Engineer: This site mixes aromatic and aliphatic side chains on strands with loops bearing arginines and acidic residues. A binder has to cover the greasy surface while accommodating the charges around it. The target is a bacterial protein of the glyoxalase/bleomycin resistance protein/dioxygenase superfamily.

Its sequence is: MADQFKEQGAFSWLELSTPDLAGSRAFYSRLFGWKTEPWSGAEDYALIKVGSREVGGMTPLRPGQRKPAGWGAYVTVTDVDATAAKAEELGGKVLVPPTEITRVGRFCVIQDPQGAVITAITYRRP

The starting minibinder, 79 residues long, is: GDPADEIEDPFIRSAFRSYVDRYGEDSPIVKAMYVEARRADRLQRDYERRYGPAAGGYLTFAHFRAFILLEAEVRAAEQ

The predicted pose of the binder on its target:
């Protein structure tokens, strides 16, 4: 299970961005049986749980965001800087360059040559 | 004034206020959270200016995870 935050290539998080958080929580609770709760008191982030497992999150579209609702995936990589460079060599685009987030790690956003978007992240060790 | 008013991003401001409500404005956790919230706010605004509002959504998970990790760190230091 163990450690999707350490294992190269593992999906480590899934996140929905939605124009209607309450509506999305209700829809997926009824469709998949997901339990959702505010993550550490933050009403703008619903943590998704299946049993005891935290499997992802839901959050509203940001102010000024015009894109429709969508799911994003996070993939754990050993070295996000190397991954971004490799993505460009393989014909992809780096939409958001490698960026450090204090305590969390370092991430980038990649578009593959077919237009699909994914986030690569190297998590900071404790 | 209210320190939360210096945080421009509404998601970050709301999270900070939830910590104030739970721990009180004078707690070590809230004092640490204010510093982190200001840093997160600056990063968020800089990203949205450079890459547009849609790119700002990519930071949401990371900000909330950072707050949770900082909360745990401060609580451990108080033991």

Analyst: All structures and outcomes here are model predictions, and experiments might show something different. Each mutant is built on the best binder so far, the current lead, and compared with it.

Engineer: What happens with Asp9Lys, in a binder loop, and Glu48Lys, in helix 2?

Analyst: Predicted affinity is lower. Both acids form salt bridges with target Arg62, so lysines probably replace attraction with repulsion. The mutant cannot be placed reliably on the target, leaving its contacts unknown.

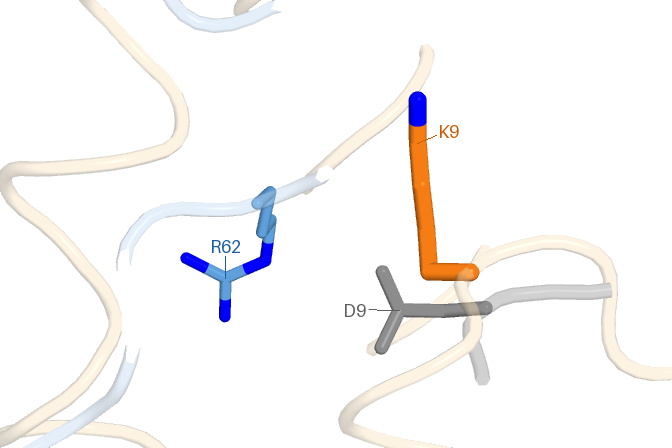
Asp9Lys beside target Arg62, with the old side chain gray, the new one orange and the target blue. These views use one predicted model apiece and draw its polar contacts as dashes; some don't hold up in repeat predictions, and the text doesn't count them.

Engineer: And Phe11Gln, in helix 1?

Analyst: Predicted affinity is about the same, so the lead stays. The ring rests against target Asp44, Pro60 and Arg62. Glutamine gives up Pro60 but hydrogen-bonds to target Thr59 and Arg62, which may compensate.

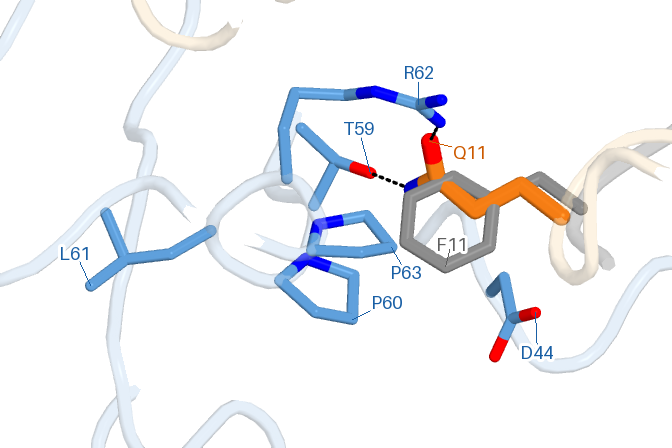
Phe11Gln with target Asp44, Thr59, Pro60 and Arg62.

Engineer: What about Leu69Val, in helix 3?

Analyst: It leaves predicted affinity essentially unchanged. Either side chain lies against target Arg103, so the shorter one seems sufficient.

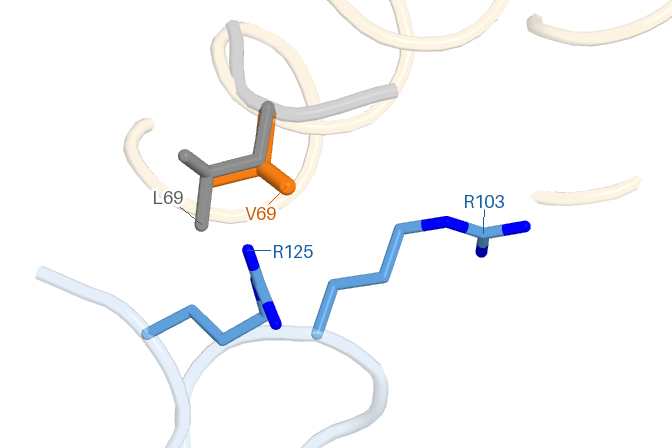
Leu69Val near target Arg103 and Arg125.

Engineer: How does Tyr47Leu, in helix 2, fare?

Analyst: Predicted affinity is far higher, and this becomes the current lead. Tyrosine touches target Val96 and Thr99, hydrogen-bonding to Thr99 and the Pro97 backbone. Leucine forfeits those bonds and sits against target Thr99 and Phe107. Elsewhere, binder Pro10 meets target Pro63, and binder Ser14 hydrogen-bonds to target Asp44. A smaller side chain may let the whole binder settle better.

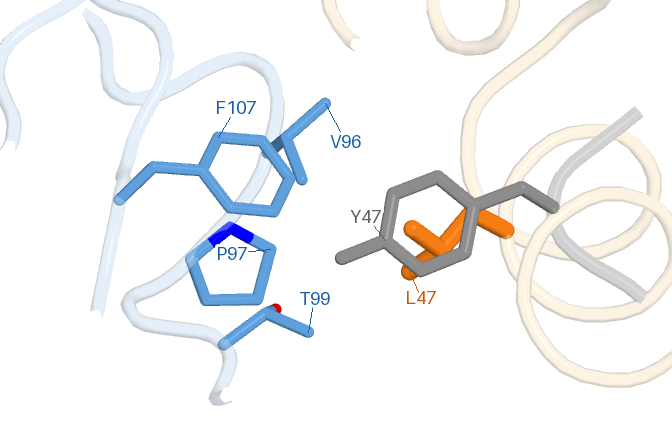
Tyr47Leu among target Val96, Pro97, Thr99 and Phe107.

Engineer: What do Tyr58Val and Arg65Val do in helix 3?

Analyst: Together they give lower predicted affinity. Position 58 keeps its backbone hydrogen bond to target Tyr74, but its packing moves from target Val109 and Val117 to Tyr74, Phe107 and Thr119. Position 65 keeps target Val104 and trades Phe5 and Tyr123 for Trp39. Valine's short reach and poor helix propensity may matter at either position.

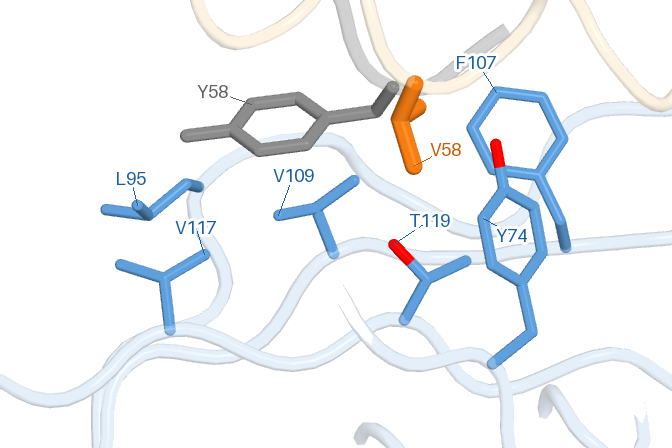
Tyr58Val with target Tyr74, Phe107, Val109, Val117 and Thr119.

Engineer: And Ala62Leu, in the same helix?

Analyst: This swap has higher predicted affinity and is carried forward. Alanine reaches only target Ile101, while leucine also reaches Phe107, plausibly filling hydrophobic space. The gain comes despite some lost contacts, including binder Leu47's with that same Phe107.

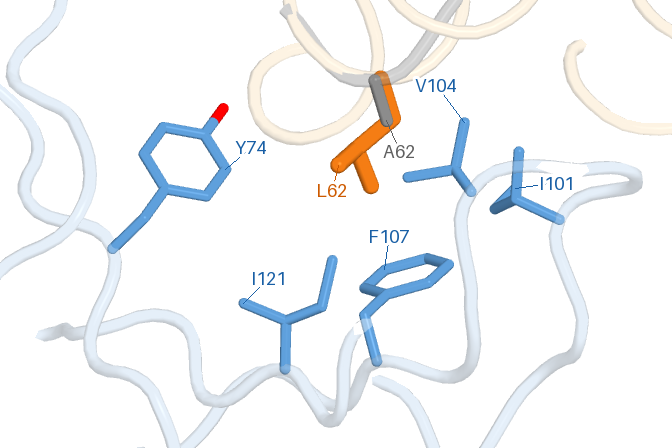
Ala62Leu amid target Tyr74, Ile101, Val104 and Phe107.

Engineer: What about Phe61Ile with Leu70Tyr, also in helix 3?

Analyst: Predicted affinity comes out lower. Binder Phe61 nestles among target Trp13, Trp39 and Tyr74, with a backbone hydrogen bond to Glu15. Isoleucine loses Trp39 and that bond, though it gains target Tyr45. Position 70 touches target Arg103 either way. A poorer fit among the aromatics is plausible, but the swaps are not separated.

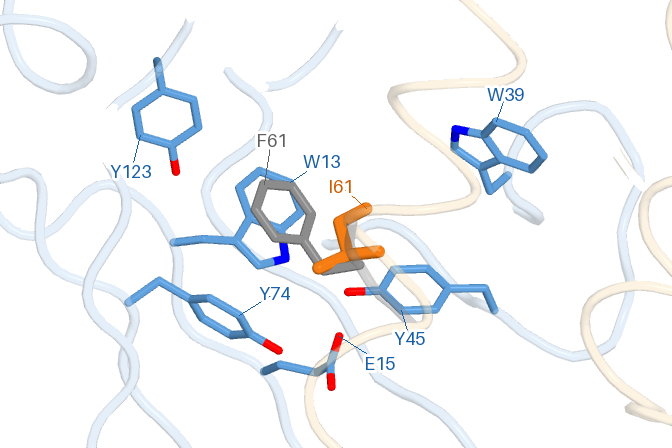
Phe61Ile with target Trp13, Glu15, Trp39, Tyr45 and Tyr74.

Engineer: How about Ser18Arg, in helix 1, with Leu47Tyr?

Analyst: Predicted affinity is far lower. Arginine stays against target Gly41 and Ala42 but lacks serine's hydrogen bond to the Ser40 backbone. Binder Ser14 and Tyr19 lose hydrogen bonds too. Tyrosine adds target Val96 and Phe107 to leucine's Thr99 contact, yet the earlier comparison suggests its bulk is costly. Both swaps may contribute.

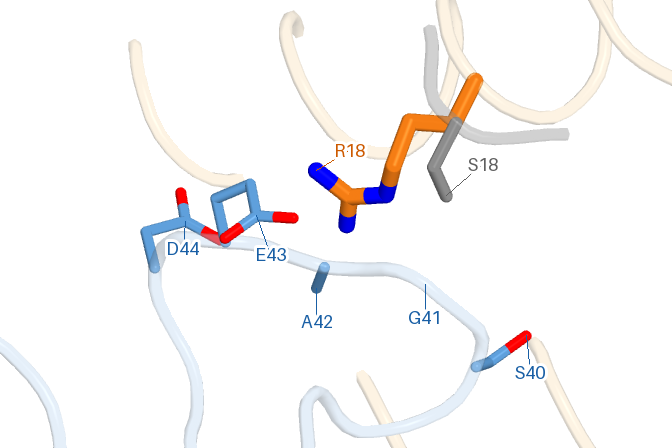
Ser18Arg along the target loop from Ser40 to Asp44.

Engineer: And Leu47Val with Ile68Ser, in helices 2 and 3?

Analyst: Higher predicted affinity makes this the current lead. Valine leaves target Thr99 and only grazes Val96, while binder Leu43 shifts from target Thr99 to Ile101. Serine, like isoleucine, touches target Trp39. This fits a preference for less bulk at 47, though neither swap can take the credit alone.

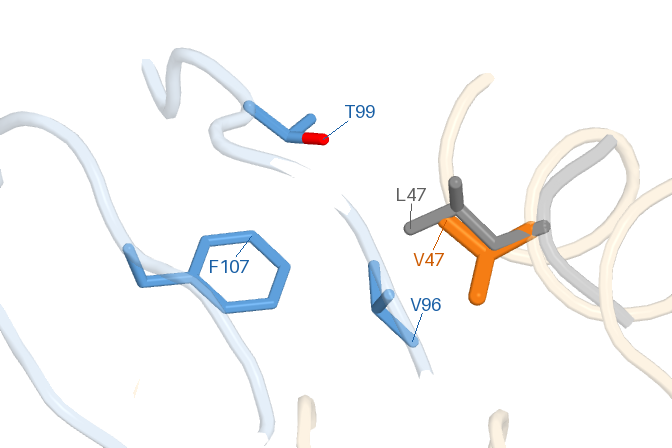
Leu47Val near target Val96, Thr99 and Phe107.

Engineer: What does Gly57Asp do in helix 3?

Analyst: Predicted affinity hardly moves. Glycine skims target Glu15, Arg62, Gln65 and Tyr74. Aspartate settles against Gln65, but binder Leu62 loses target Ile101, perhaps offsetting that.

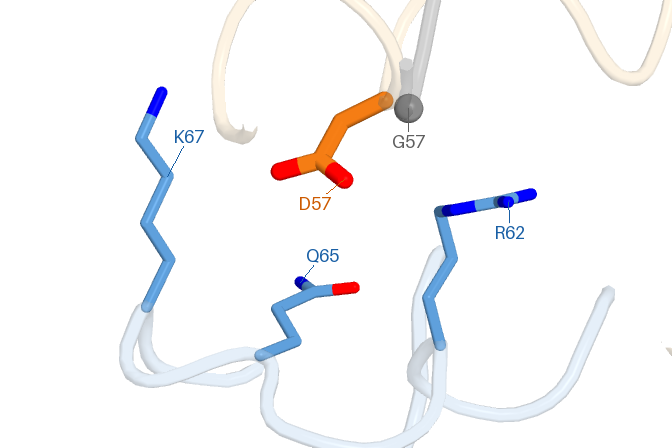
Gly57Asp with target Arg62, Gln65 and Lys67.

Engineer: And Ala55Gly with Phe64Ile, along that helix?

Analyst: The pair has lower predicted affinity. Position 55 only brushes target Val96 in either form. Binder Phe64 covers target Trp39, Ala42 and Tyr45, whereas isoleucine misses Ala42. Losing the ring may loosen packing, and glycine may destabilize the helix.

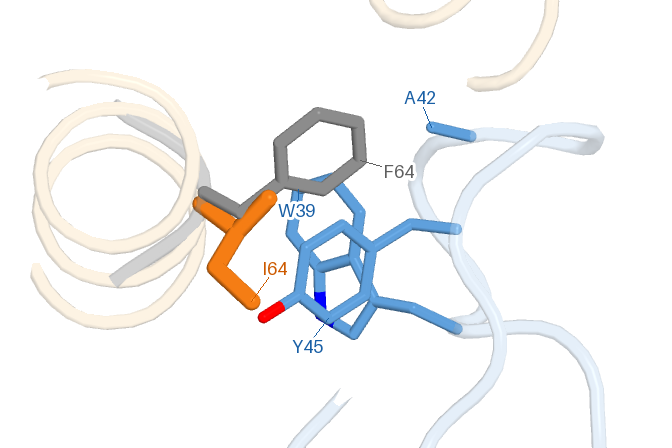
Phe64Ile beside target Trp39, Ala42 and Tyr45.

Engineer: What about Tyr58Arg?

Analyst: Predicted affinity holds about level. Arginine keeps the backbone hydrogen bond to target Tyr74 and the contacts with Val109 and Val117. Its long aliphatic stem apparently substitutes for the ring.

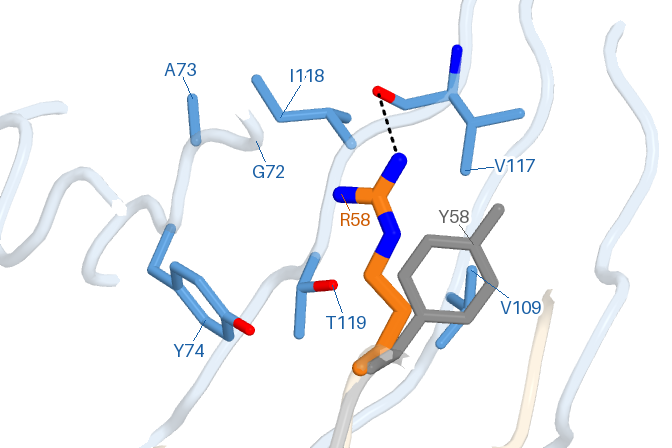
Tyr58Arg with target Tyr74, Val109 and Val117.

Engineer: How do Pro53Asn and Ala66Ile, both in helix 3, fare?

Analyst: Predicted affinity is lower. Proline has no lasting target contact, and asparagine scarcely reaches target Gln65. Alanine skims the target from Ile101 to Val104, while isoleucine presses on Ile101 and Thr102. Crowding is possible, but the contacts don't clearly explain the loss.

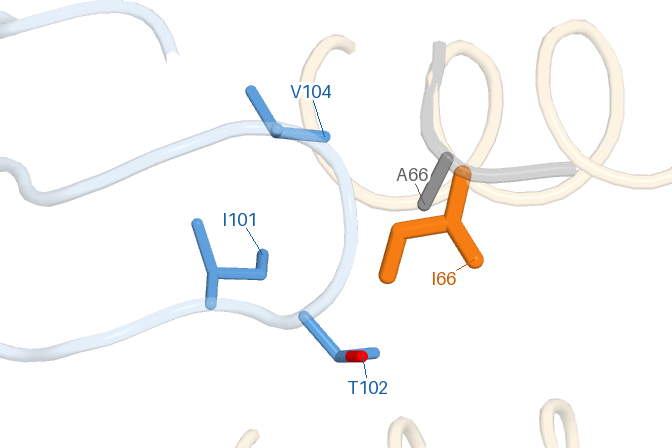
Ala66Ile near target Ile101, Thr102 and Val104.

Engineer: And Leu69Trp?

Analyst: It gives lower predicted affinity. Tryptophan keeps leucine's contacts with target Arg103 and Val104 and adds Phe5, Tyr123 and Pro126. However, binder Phe11 loses target Pro60 and Arg62, and binder Ser14 loses its bond to target Asp44. The large ring may shift the binder at helix 1's expense.

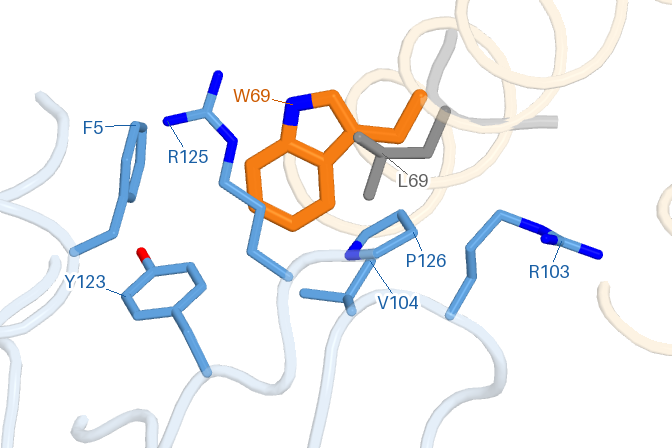
Leu69Trp among target Phe5, Arg103, Val104, Tyr123 and Pro126.

Engineer: What does Pro53Gln do?

Analyst: There is no appreciable change in predicted affinity. Glutamine merely grazes target Pro63, so this position seems peripheral with either residue.

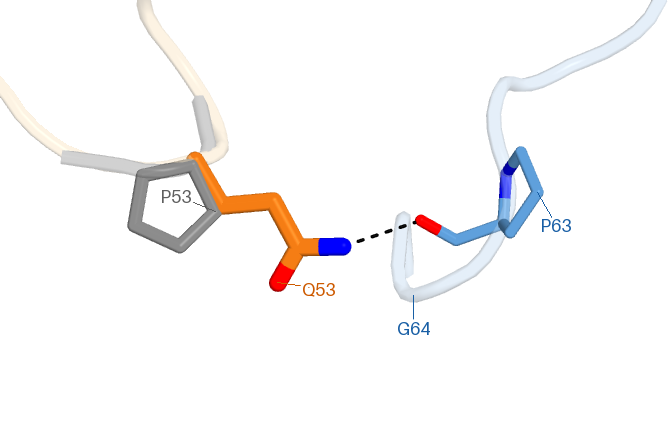
Pro53Gln near target Pro63 and Gly64.

Engineer: What about Gln44Trp with Tyr51Met, in helix 2?

Analyst: This mutant's predicted affinity is far lower. Tryptophan leans on target Arg62, which glutamine hardly reaches. Methionine keeps target Val96 but exchanges Pro97 for Val109. Binder Ser18 also loses its hold on target Ser40, Gly41 and Ala42, suggesting that one or both swaps displace the binder.

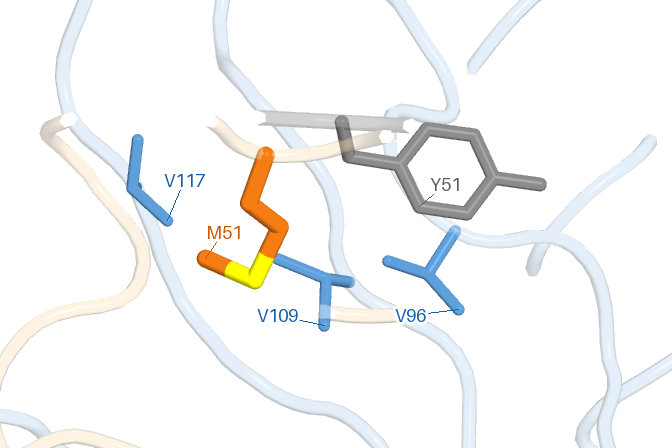
Tyr51Met with target Val96, Val109 and Val117, the old binder overlaid on the new pose.

Engineer: And Arg65Leu?

Analyst: Predicted affinity is much the same. Leucine keeps target Val104 and Tyr123 and loses Phe5, so nonpolar packing probably matters more here than charge.

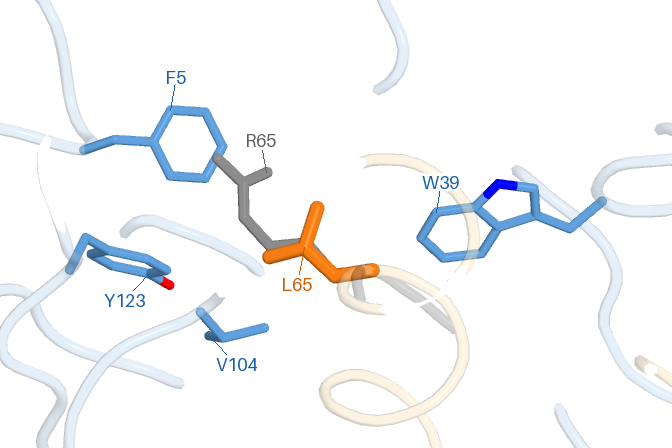
Arg65Leu with target Phe5, Trp39, Val104 and Tyr123.

Engineer: How about Pro10His, in helix 1?

Analyst: Predicted affinity stays about even. Histidine retains target Pro63 and adds a hydrogen bond to Asp44, which may only repay the cost of displacing water.

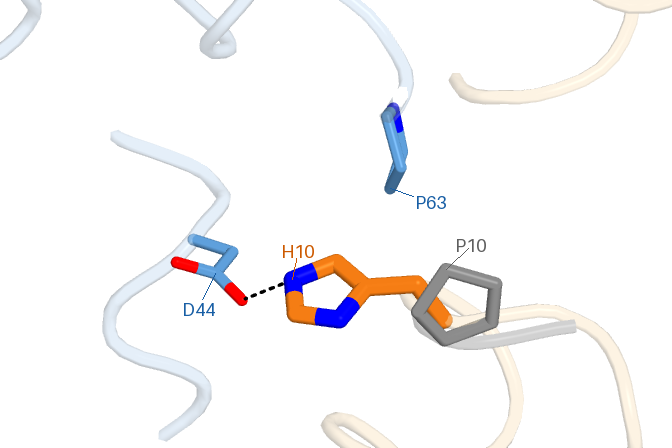
Pro10His beside target Asp44 and Pro63.

Engineer: And Glu48Met with Gly56Ile, in helices 2 and 3?

Analyst: Predicted affinity ends up lower. Methionine loses the salt bridge to target Arg62 and finds no steady partner. Isoleucine lies against target Arg62 and Gln65, where glycine only brushes Arg62. The added packing may not replace the charge pair, though either swap could be responsible.

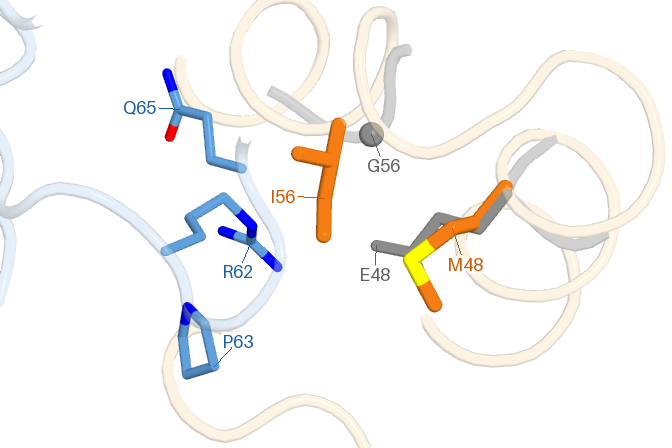
Gly56Ile and Glu48Met with target Arg62, Pro63 and Gln65.

Engineer: Which design is best overall?

Analyst: The lead carrying Tyr47Val, Ala62Leu and Ile68Ser relative to the start. Its predicted affinity is far higher than the starting binder's, and its interface is modelled with confidence.

Its sequence is: GDPADEIEDPFIRSAFRSYVDRYGEDSPIVKAMYVEARRADRLQRDVERRYGPAAGGYLTFLHFRAFSLLEAEVRAAEQ

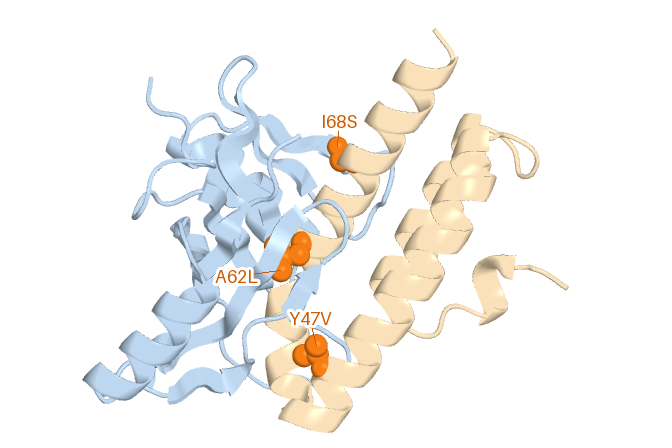
The final complex, with the target pale blue, the binder pale orange and side chains that differ from the start as orange spheres.

Engineer: So what does this target want from a binder?

Analyst: The predictions favor a hydrophobic face on helix 3. Binder Phe61 and Phe64 supply rings for the target's aromatic patch of Trp13, Trp39, Tyr45 and Tyr74, while binder Leu62 spans target Ile101 and Phe107. Single swaps support leucine over alanine at binder position 62 and leucine over tyrosine at 47, where valine also serves alongside Ser68. Binder position 58 accepts tyrosine or arginine, and 65 accepts arginine or leucine.

Around that core, the favored design has polar partners: binder Asp9 and Glu48 for target Arg62, binder Glu36 and Glu73 for target Arg103, and binder Ser18, Tyr19 and Arg22 for target Ser40.

The predictions argue against tyrosine at binder position 47 and tryptophan at 69. Less certainly, because the swaps come in pairs, they disfavor removing the acids at 9 and 48, losing the rings at 51, 61 or 64, and adding bulk at 18, 44 or 66. Extra contact at one position is no guarantee of higher predicted affinity, especially when helix 1 loses its grip on the target's loops.